Student: The target is the toxin Doc from Bacillales, and the site is a helix near its C-terminus, with the neighbouring strands and loops. Its sequence is: MTTFLTKEEVISAHYFMMKKMNDADQAGVKDHGLLESAVHRPQQCVFGEDAYPNLFDKAAALLESLVKNHCFHNGNKRTAYLVTKSFLMINGKHLGMERVYAVEFIVDIAKGIHSLETTAFILKEYSVDR

The binder is an antibody Fv, starting from: VH: EVQLVQSGAEVKKPGSSVKVSCKASGGTFRNDAFSWVRQAPGQGLEWMGGIFPPLGRANYAQKFQGRVTITADESTSTAYMELSSLRSEDTAVYYCARKWYDYGENSHSWGQGTLVTVSS VL: NFMLTQPHSVSESPGKTVTISCTRSSGDFENYVFYWYQQRPGSAPTTVIYRNNERPSGVPDRFSGSIDSSSNSASLTISGLKTEDEADYYCQSKNVKTLIRVFGGGTKLTVL

Predicted structure:
Amino acid sequence: MTTFLTKEEVISAHYFMMKKMNDADQAGVKDHGLLESAVHRPQQCVFGEDAYPNLFDKAAALLESLVKNHCFHNGNKRTAYLVTKSFLMINGKHLGMERVYAVEFIVDIAKGIHSLETTAFILKEYSVDR
Amino acid sequence: EVQLVQSGAEVKKPGSSVKVSCKASGGTFRNDAFSWVRQAPGQGLEWMGGIFPPLGRANYAQKFQGRVTITADESTSTAYMELSSLRSEDTAVYYCARKWYDYGENSHSWGQGTLVTVSS
Amino acid sequence: NFMLTQPHSVSESPGKTVTISCTRSSGDFENYVFYWYQQRPGSAPTTVIYRNNERPSGVPDRFSGSIDSSSNSASLTISGLKTEDEADYYCQSKNVKTLIRVFGGGTKLTVL
Repeated sequence: MTTFLTKEEVISAHYFMMKKMNDADQAGVKDHGLLESAVHRPQQCVFGEDAYPNLFDKAAALLESLVKNHCFHNGNKRTAYLVTKSFLMINGKHLGMERVYAVEFIVDIAKGIHSLETTAFILKEYSVDR
Repeated sequence: EVQLVQSGAEVKKPGSSVKVSCKASGGTFRNDAFSWVRQAPGQGLEWMGGIFPPLGRANYAQKFQGRVTITADESTSTAYMELSSLRSEDTAVYYCARKWYDYGENSHSWGQGTLVTVSS
Repeated sequence: NFMLTQPHSVSESPGKTVTISCTRSSGDFENYVFYWYQQRPGSAPTTVIYRNNERPSGVPDRFSGSIDSSSNSASLTISGLKTEDEADYYCQSKNVKTLIRVFGGGTKLTVL
């Protein structure tokens, strides 16, 4: 049974990350509708079935939407990574990806280079069960 | 069922290079990760390195750093391993292994192996 | 970099259960995931366990994998042993930060 992050938890993670990076004055939600959409995406159903049937498919959907939807005034990519790592963590997965590779990976997602299946595969390859 | 077909056996002189290919048959979704593993006669398995195509980078065991180059051609689902400055202790069977992900299923395959003999 | 230690050989009777250990010499398991491979004589290896405890399609459910982080070990358990299980078994760790892999020395399983 998957545990999902709430919109409020994602916003809290955004402000925490921005403050930690000395960018607190640039923090804030730009579009609440797009944020709600991104946070809900992992729970979407198609024809009565999960659109994202396993955990890493859900994580990939969340990550892609947070990277692309531009929900925040600033720090969208960094927030997306922190939120995705947190989502995996509360579901028993440790994402171990090194910071340099994480930056390149997030940029590639923003450019549309990876399918969701590829994104899920990469997340799984860099993860271990807790 | 996907098969991996490796290039044929080779006999090489010390100091030369060898390039082994590994072609995956079939399939339409290509989230391929390739590993190269060798086994000297009577010995255990030794991981040489792998390539993670989405990142465009290969990772190598420290022992082979500087002598091995691993590449992949995603359009043909083919991985390559080139080992340079060959020595007699490089005589081994070289295996490729492939992992791929198709929604709801992870799959692993091994190639048939390629014997590389290094002798003067 | 670290070493993975396996017993050189194990044996057990048909119908019984065997456990093959794979122990890391130092450090923690936080960033490592384990795989198990079977190799019969003259054949390429096959994967019997991936990601600590998952079985590839076609691998019988009598094969199981486990982790004990308190002892820095991974284990392959084969229940209901059959003579066809006689083979060499290799553990392999993957570092999930770098994707670097390391094999253990291998274990020869004899089914008597």

Tutor: All structures and binding effects here are computed predictions, with no experimental measurements behind them. H: and L: mark the binder's heavy and light chains, and unprefixed residues are the target's. Numbering runs sequentially along each chain.

Student: True or false: the H:Asn31Met mutant binds about as well as the parent, meaning the best design so far?

Tutor: False; it is predicted to bind worse. In CDR-H1, H:Asn31 hydrogen-bonds to Glu117 and Thr118 on the helix. The mutant has no reliable modelled placement, but a longer, nonpolar methionine presumably cannot replace those bonds.

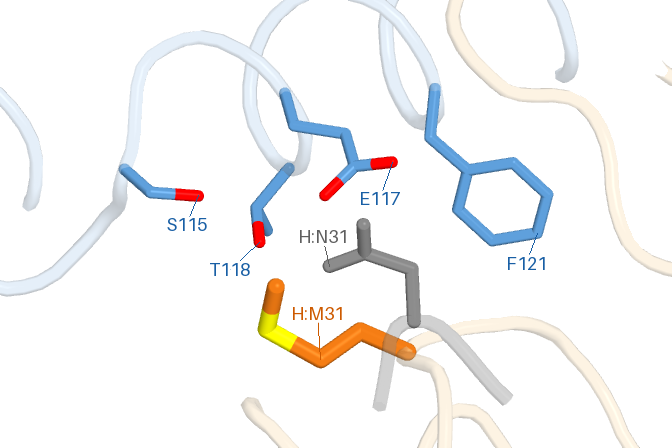
H:Asn31Met is overlaid on the parent's pose, with the old side chain gray, the new one orange, and target residues including Glu117 and Thr118 blue. Here and below, any dashes link polar atoms that lie close in one sampled model; the discussion ignores those that don't recur across predictions.

Student: What happens to binding with H:Phe29Asp, H:Arg57Gln and H:Tyr103Val together?

Tutor: Predicted binding goes down, and the pose becomes uncertain. In the parent, H:Arg57 lies against the target's Tyr101 and forms a salt bridge with Glu104, H:Tyr103 rests on Asp57 and Glu117, and H:Phe29 makes no lasting contact. Neutral glutamine cannot keep that bridge, though any of the substitutions could be responsible.

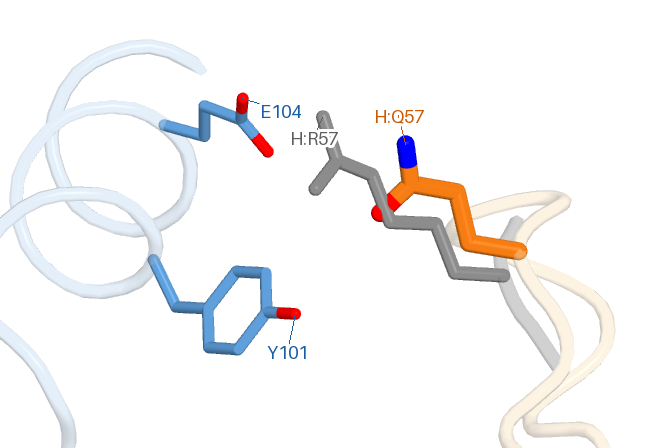
H:Arg57Gln is overlaid on the parent's pose beside target Tyr101 and Glu104.

Student: Would you expect H:Pro54Tyr to loosen the hold?

Tutor: Yes, the modelled hold loosens. H:Pro54 in CDR-H2 sits against Thr118. With no dependable mutant structure, I can only infer that tyrosine is too bulky there, or that the loop needs proline's rigidity.

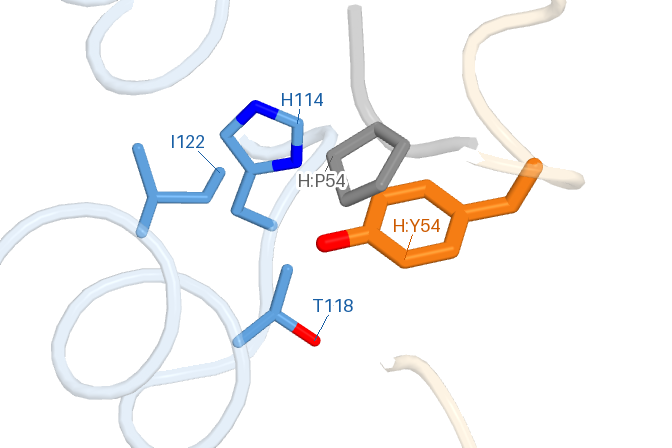
H:Pro54Tyr is overlaid on the parent's pose near His114, Thr118 and Ile122.

Student: Can you tell me how binding shifts, if at all, with L:Leu99Val?

Tutor: It shifts downward in the prediction, with no clear binding arrangement. L:Leu99 in CDR-L3 leans on Tyr126. Valine is also hydrophobic, but may be too short to reach the ring.

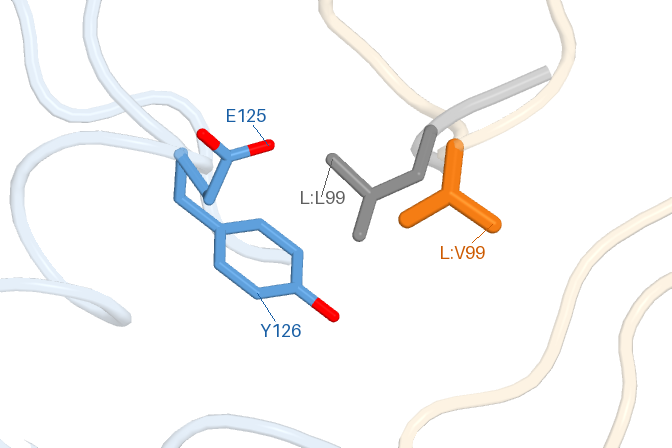
L:Leu99Val is overlaid on the parent's pose near Glu125 and Tyr126.

Student: H:Asn31Tyr and the parent bind about equally. True or false?

Tutor: False; the mutant is predicted to bind worse, and its placement is unresolved. Tyrosine can hydrogen-bond, but its hydroxyl probably lies too far out to meet Glu117 and Thr118 as the compact amide does.

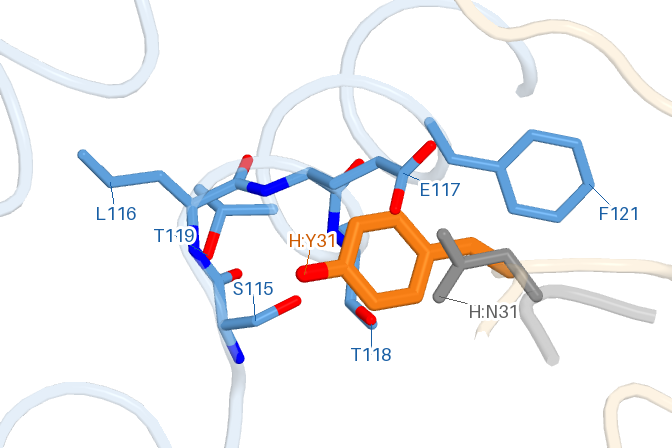
H:Asn31Tyr is overlaid on the parent's pose near Glu117, Thr118 and Phe121.

Student: What does H:Lys99Tyr do to binding?

Tutor: It is expected to go down. H:Lys99 in CDR-H3 forms a salt bridge with Glu125. Tyrosine removes the charge and adds a large ring that may crowd the interface, but there is no trustworthy pose to separate those effects.

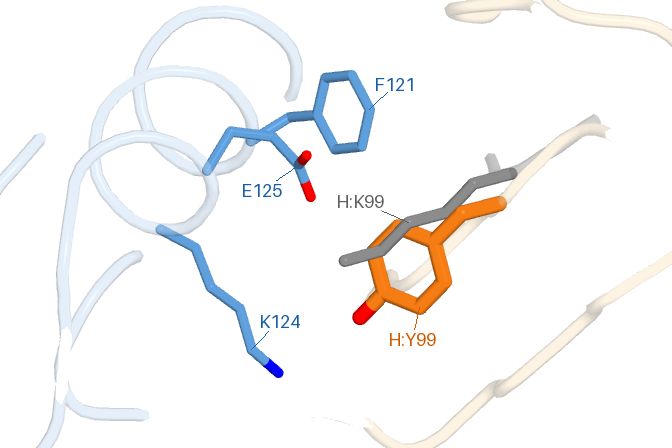
H:Lys99Tyr is overlaid on the parent's pose near Phe121, Lys124 and Glu125.

Student: Would H:Phe29Tyr, L:Tyr32Pro and L:Arg51Gln together loosen the hold?

Tutor: Yes, it is predicted to loosen, leaving the pose in doubt. L:Arg51 lies along Lys124 and, despite their like charges, hydrogen-bonds to the backbone there and at Ser127. L:Tyr32 only grazes Val128, and H:Phe29 has no stable contact. Glutamine may miss those backbone bonds, or proline may distort CDR-L1; neither is isolated here.

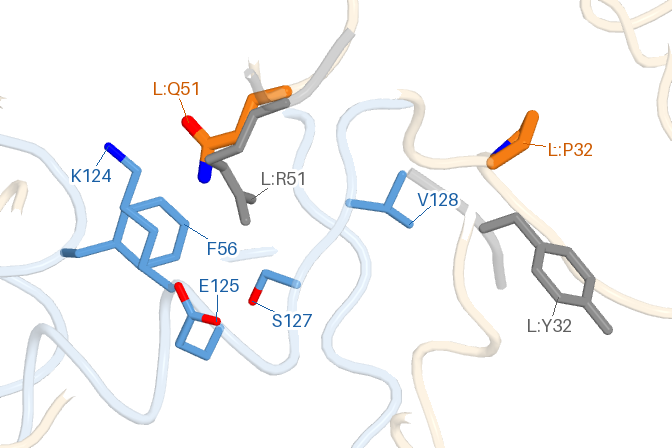
L:Arg51Gln and L:Tyr32Pro are overlaid on the parent's pose near Lys124, Ser127 and Val128.

Student: How does binding shift, if at all, with H:Lys99Leu, H:Asn106Glu and L:Glu30Arg?

Tutor: Computed binding shifts downward, with no settled placement. The parent pairs H:Lys99 with Glu125 and L:Glu30 with Arg130, while H:Asn106 brushes Lys124. Facing Arg130 with another arginine plausibly turns attraction into repulsion, though the other substitutions may contribute.

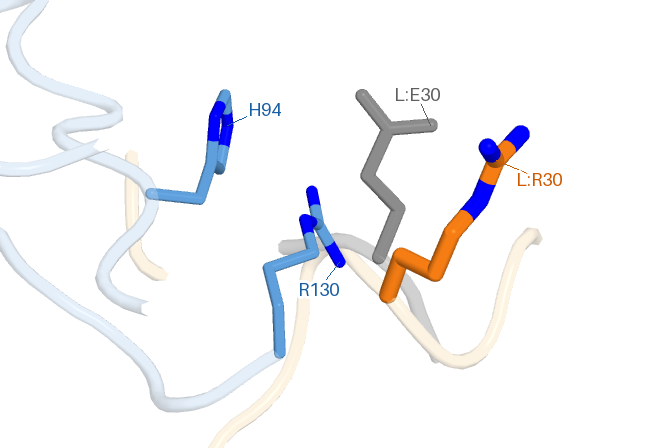
L:Glu30Arg is overlaid on the parent's pose near His94 and Arg130.

Student: True or false: H:Asp32Ser binds about as well as the parent, still our starting design?

Tutor: False; it is predicted to bind far better and becomes the parent. The aspartate has no steady contact and the serine only skims Phe121, so contacts do not explain the gain. Removing a negative charge near an acidic helix may help.

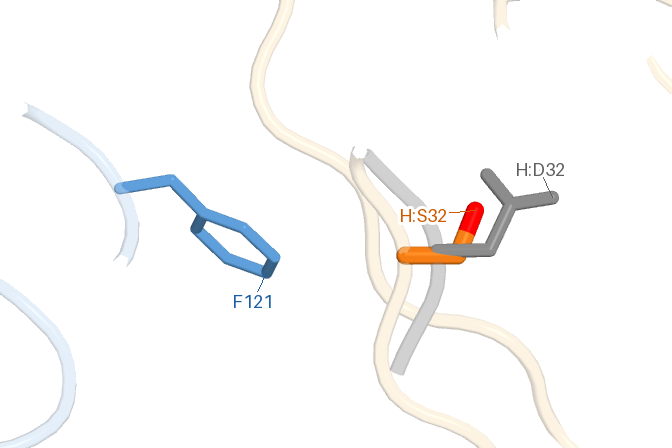
H:Asp32Ser is shown with Phe121.

Student: What happens with H:Arg30Tyr, H:Phe52Glu and H:Tyr103Thr?

Tutor: Predicted binding falls sharply, and no convincing pose emerges. In the parent, H:Phe52 nestles among Phe121, Ile122, Glu125 and Tyr126. H:Arg30 hardly reaches Ile113 and His114, and the backbone of H:Tyr103 hydrogen-bonds to Glu117. A carboxylate in that largely hydrophobic patch, beside Glu125, is a likely cause, though it is not tested alone.

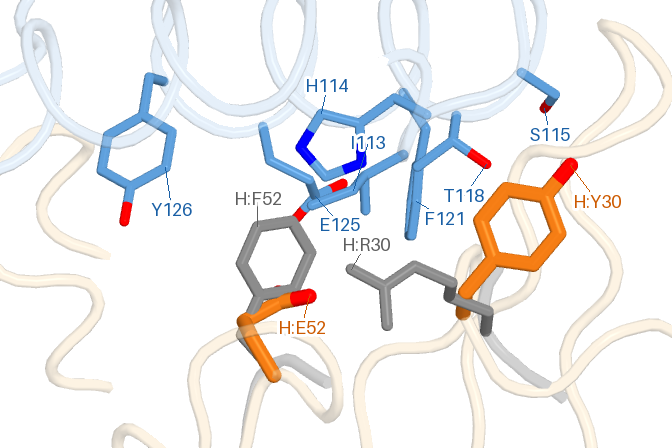
H:Phe52Glu and H:Arg30Tyr are overlaid on the parent's pose near His114, Phe121, Glu125 and Tyr126.

Student: Would you expect L:Arg101His to loosen the hold?

Tutor: No, the modelled hold is about unchanged, and the parent stays. The arginine only brushes Glu125 and histidine makes no lasting contact, so there seems little to lose.

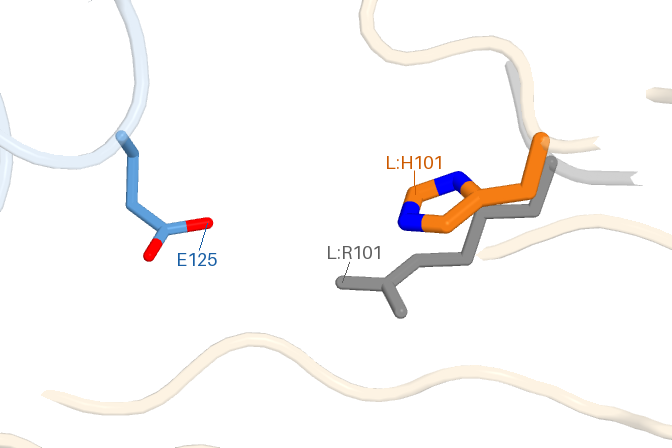
L:Arg101His is shown with Glu125.

Student: Can you tell me whether binding shifts with L:Lys97Ser?

Tutor: It shifts upward in the prediction, and the substitution is kept. Lysine simply rests against Gly96 in a target loop, whereas serine hydrogen-bonds to that glycine's backbone. A short hydroxyl side chain seems well suited to a residue that offers only main chain.

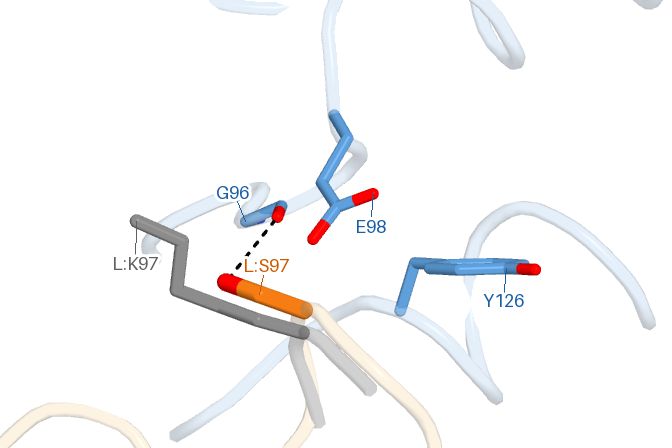
L:Lys97Ser is shown with Gly96, Glu98 and Tyr126.

Student: H:Pro53Val and this new parent bind about equally. True or false?

Tutor: False; the mutant is predicted to bind better and becomes the parent. Neither residue steadily touches the target, but H:Asn31 gains contact with Phe121. The effect may be indirect, with the loss of proline's constraint letting neighbouring loops settle differently.

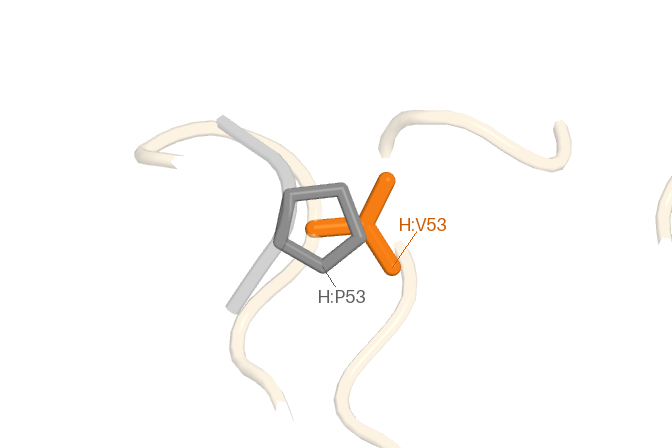
H:Pro53Val is shown with no target residue close enough to draw.

Student: What happens to binding with H:Asn31His?

Tutor: It is expected to go down, so asparagine stays. Histidine touches Glu117, Thr118 and Phe121 and keeps the hydrogen bond to Thr118, but loses the one to Glu117. Elsewhere, a bond from H:Arg57 to Tyr126 disappears. Together with methionine and tyrosine, this suggests the position needs a small polar group that reaches both partners.

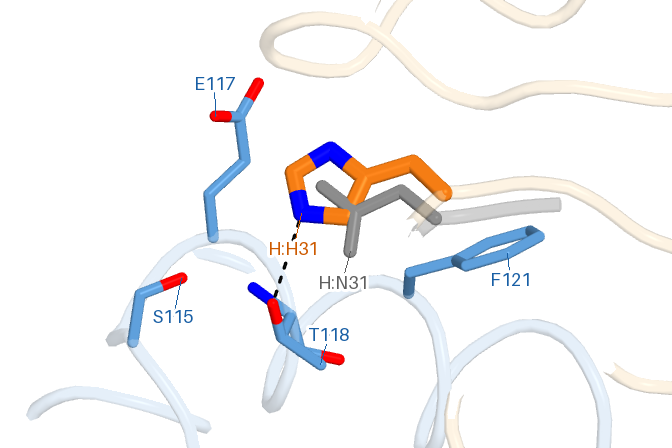
H:Asn31His is shown with Glu117, Thr118 and Phe121.

Student: Would H:Tyr103Trp loosen the hold?

Tutor: No, the predicted hold is much the same, and the parent stays. Both residues lie against Glu117 and bond to it through their own backbone. Tryptophan adds a backbone hydrogen bond to Asn54, without evident benefit.

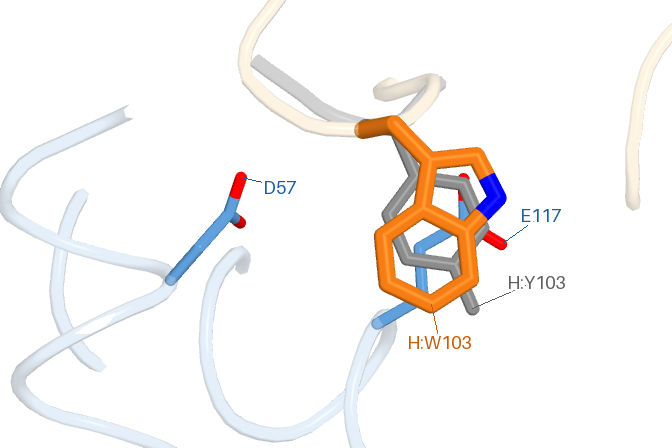
H:Tyr103Trp is shown with Asp57 and Glu117.

Student: How does binding shift, if at all, with H:Lys99Thr, H:Asp102Asn and H:Tyr103Asn?

Tutor: Computed binding shifts upward, and all three carry forward. H:Thr99 gives up the Glu125 salt bridge and just grazes Phe121. H:Asn102 lightly touches Glu117, where aspartate puts two negative charges close together. H:Asn103 loses the ring's packing but keeps the backbone bond to Glu117. Relief of repulsion is plausible, though no single substitution can take the credit. The bridge from H:Lys99 is dispensable in this combination, so the earlier tyrosine's problem may be bulk.

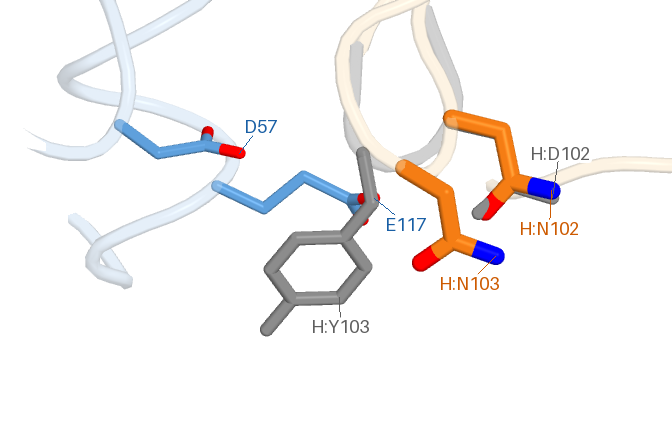
H:Tyr103Asn and H:Asp102Asn are shown with Asp57 and Glu117.

Student: True or false: L:Tyr32Leu and the parent bind about equally?

Tutor: True, as predicted, and the parent stays. Either side chain makes only glancing contact with Val128, which suggests that the ring adds little.

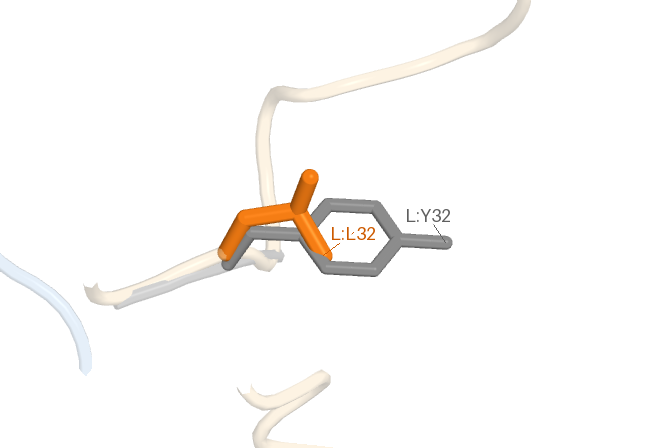
L:Tyr32Leu is shown with no target residue close enough to draw.

Student: Which design ranks best overall?

Tutor: The one carrying H:Asp32Ser, H:Pro53Val, H:Lys99Thr, H:Asp102Asn, H:Tyr103Asn and L:Lys97Ser, which is predicted to bind far better than the start: VH: EVQLVQSGAEVKKPGSSVKVSCKASGGTFRNSAFSWVRQAPGQGLEWMGGIFVPLGRANYAQKFQGRVTITADESTSTAYMELSSLRSEDTAVYYCARTWYNNGENSHSWGQGTLVTVSS VL: NFMLTQPHSVSESPGKTVTISCTRSSGDFENYVFYWYQQRPGSAPTTVIYRNNERPSGVPDRFSGSIDSSSNSASLTISGLKTEDEADYYCQSKNVSTLIRVFGGGTKLTVL

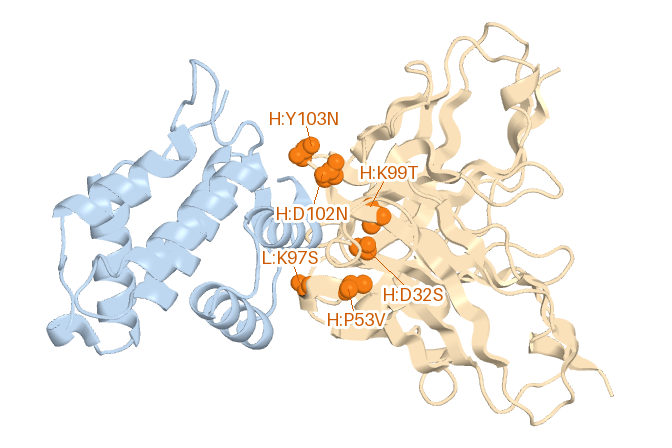
The final complex shows the target in pale blue and the binder in pale orange, with side chains that differ from the start as orange spheres.

Student: So what does this target want from a binder?

Tutor: Along the helix, the predictions favor a compact amide at H:Asn31 for Glu117 and Thr118, with nonpolar rings at H:Phe52 and H:Pro54 against Phe121 and Ile122. H:Tyr101 also covers the helix and bonds to Asp57, though it is never varied. Toward the strand, they favor a hydrophobic side chain with the reach of L:Leu99 at Tyr126, and the small hydroxyl of L:Ser97 for the backbone of Gly96.

Around that core, the best model pairs H:Arg57 with Glu104, L:Glu30 with Arg130, L:Glu54 with Lys124 and L:Lys94 with Glu125, while L:Arg51 bonds to target backbone. None of these is tested alone. The predictions also favor serine at H:32, valine at H:53 and, as a group, small neutral polar residues at H:99, H:102 and H:103. They argue against larger side chains at H:31 and H:54, tyrosine at H:99 and a shorter side chain at L:99. Less certainly, they disfavor putting charge into the hydrophobic patch or facing the target's charges with like ones.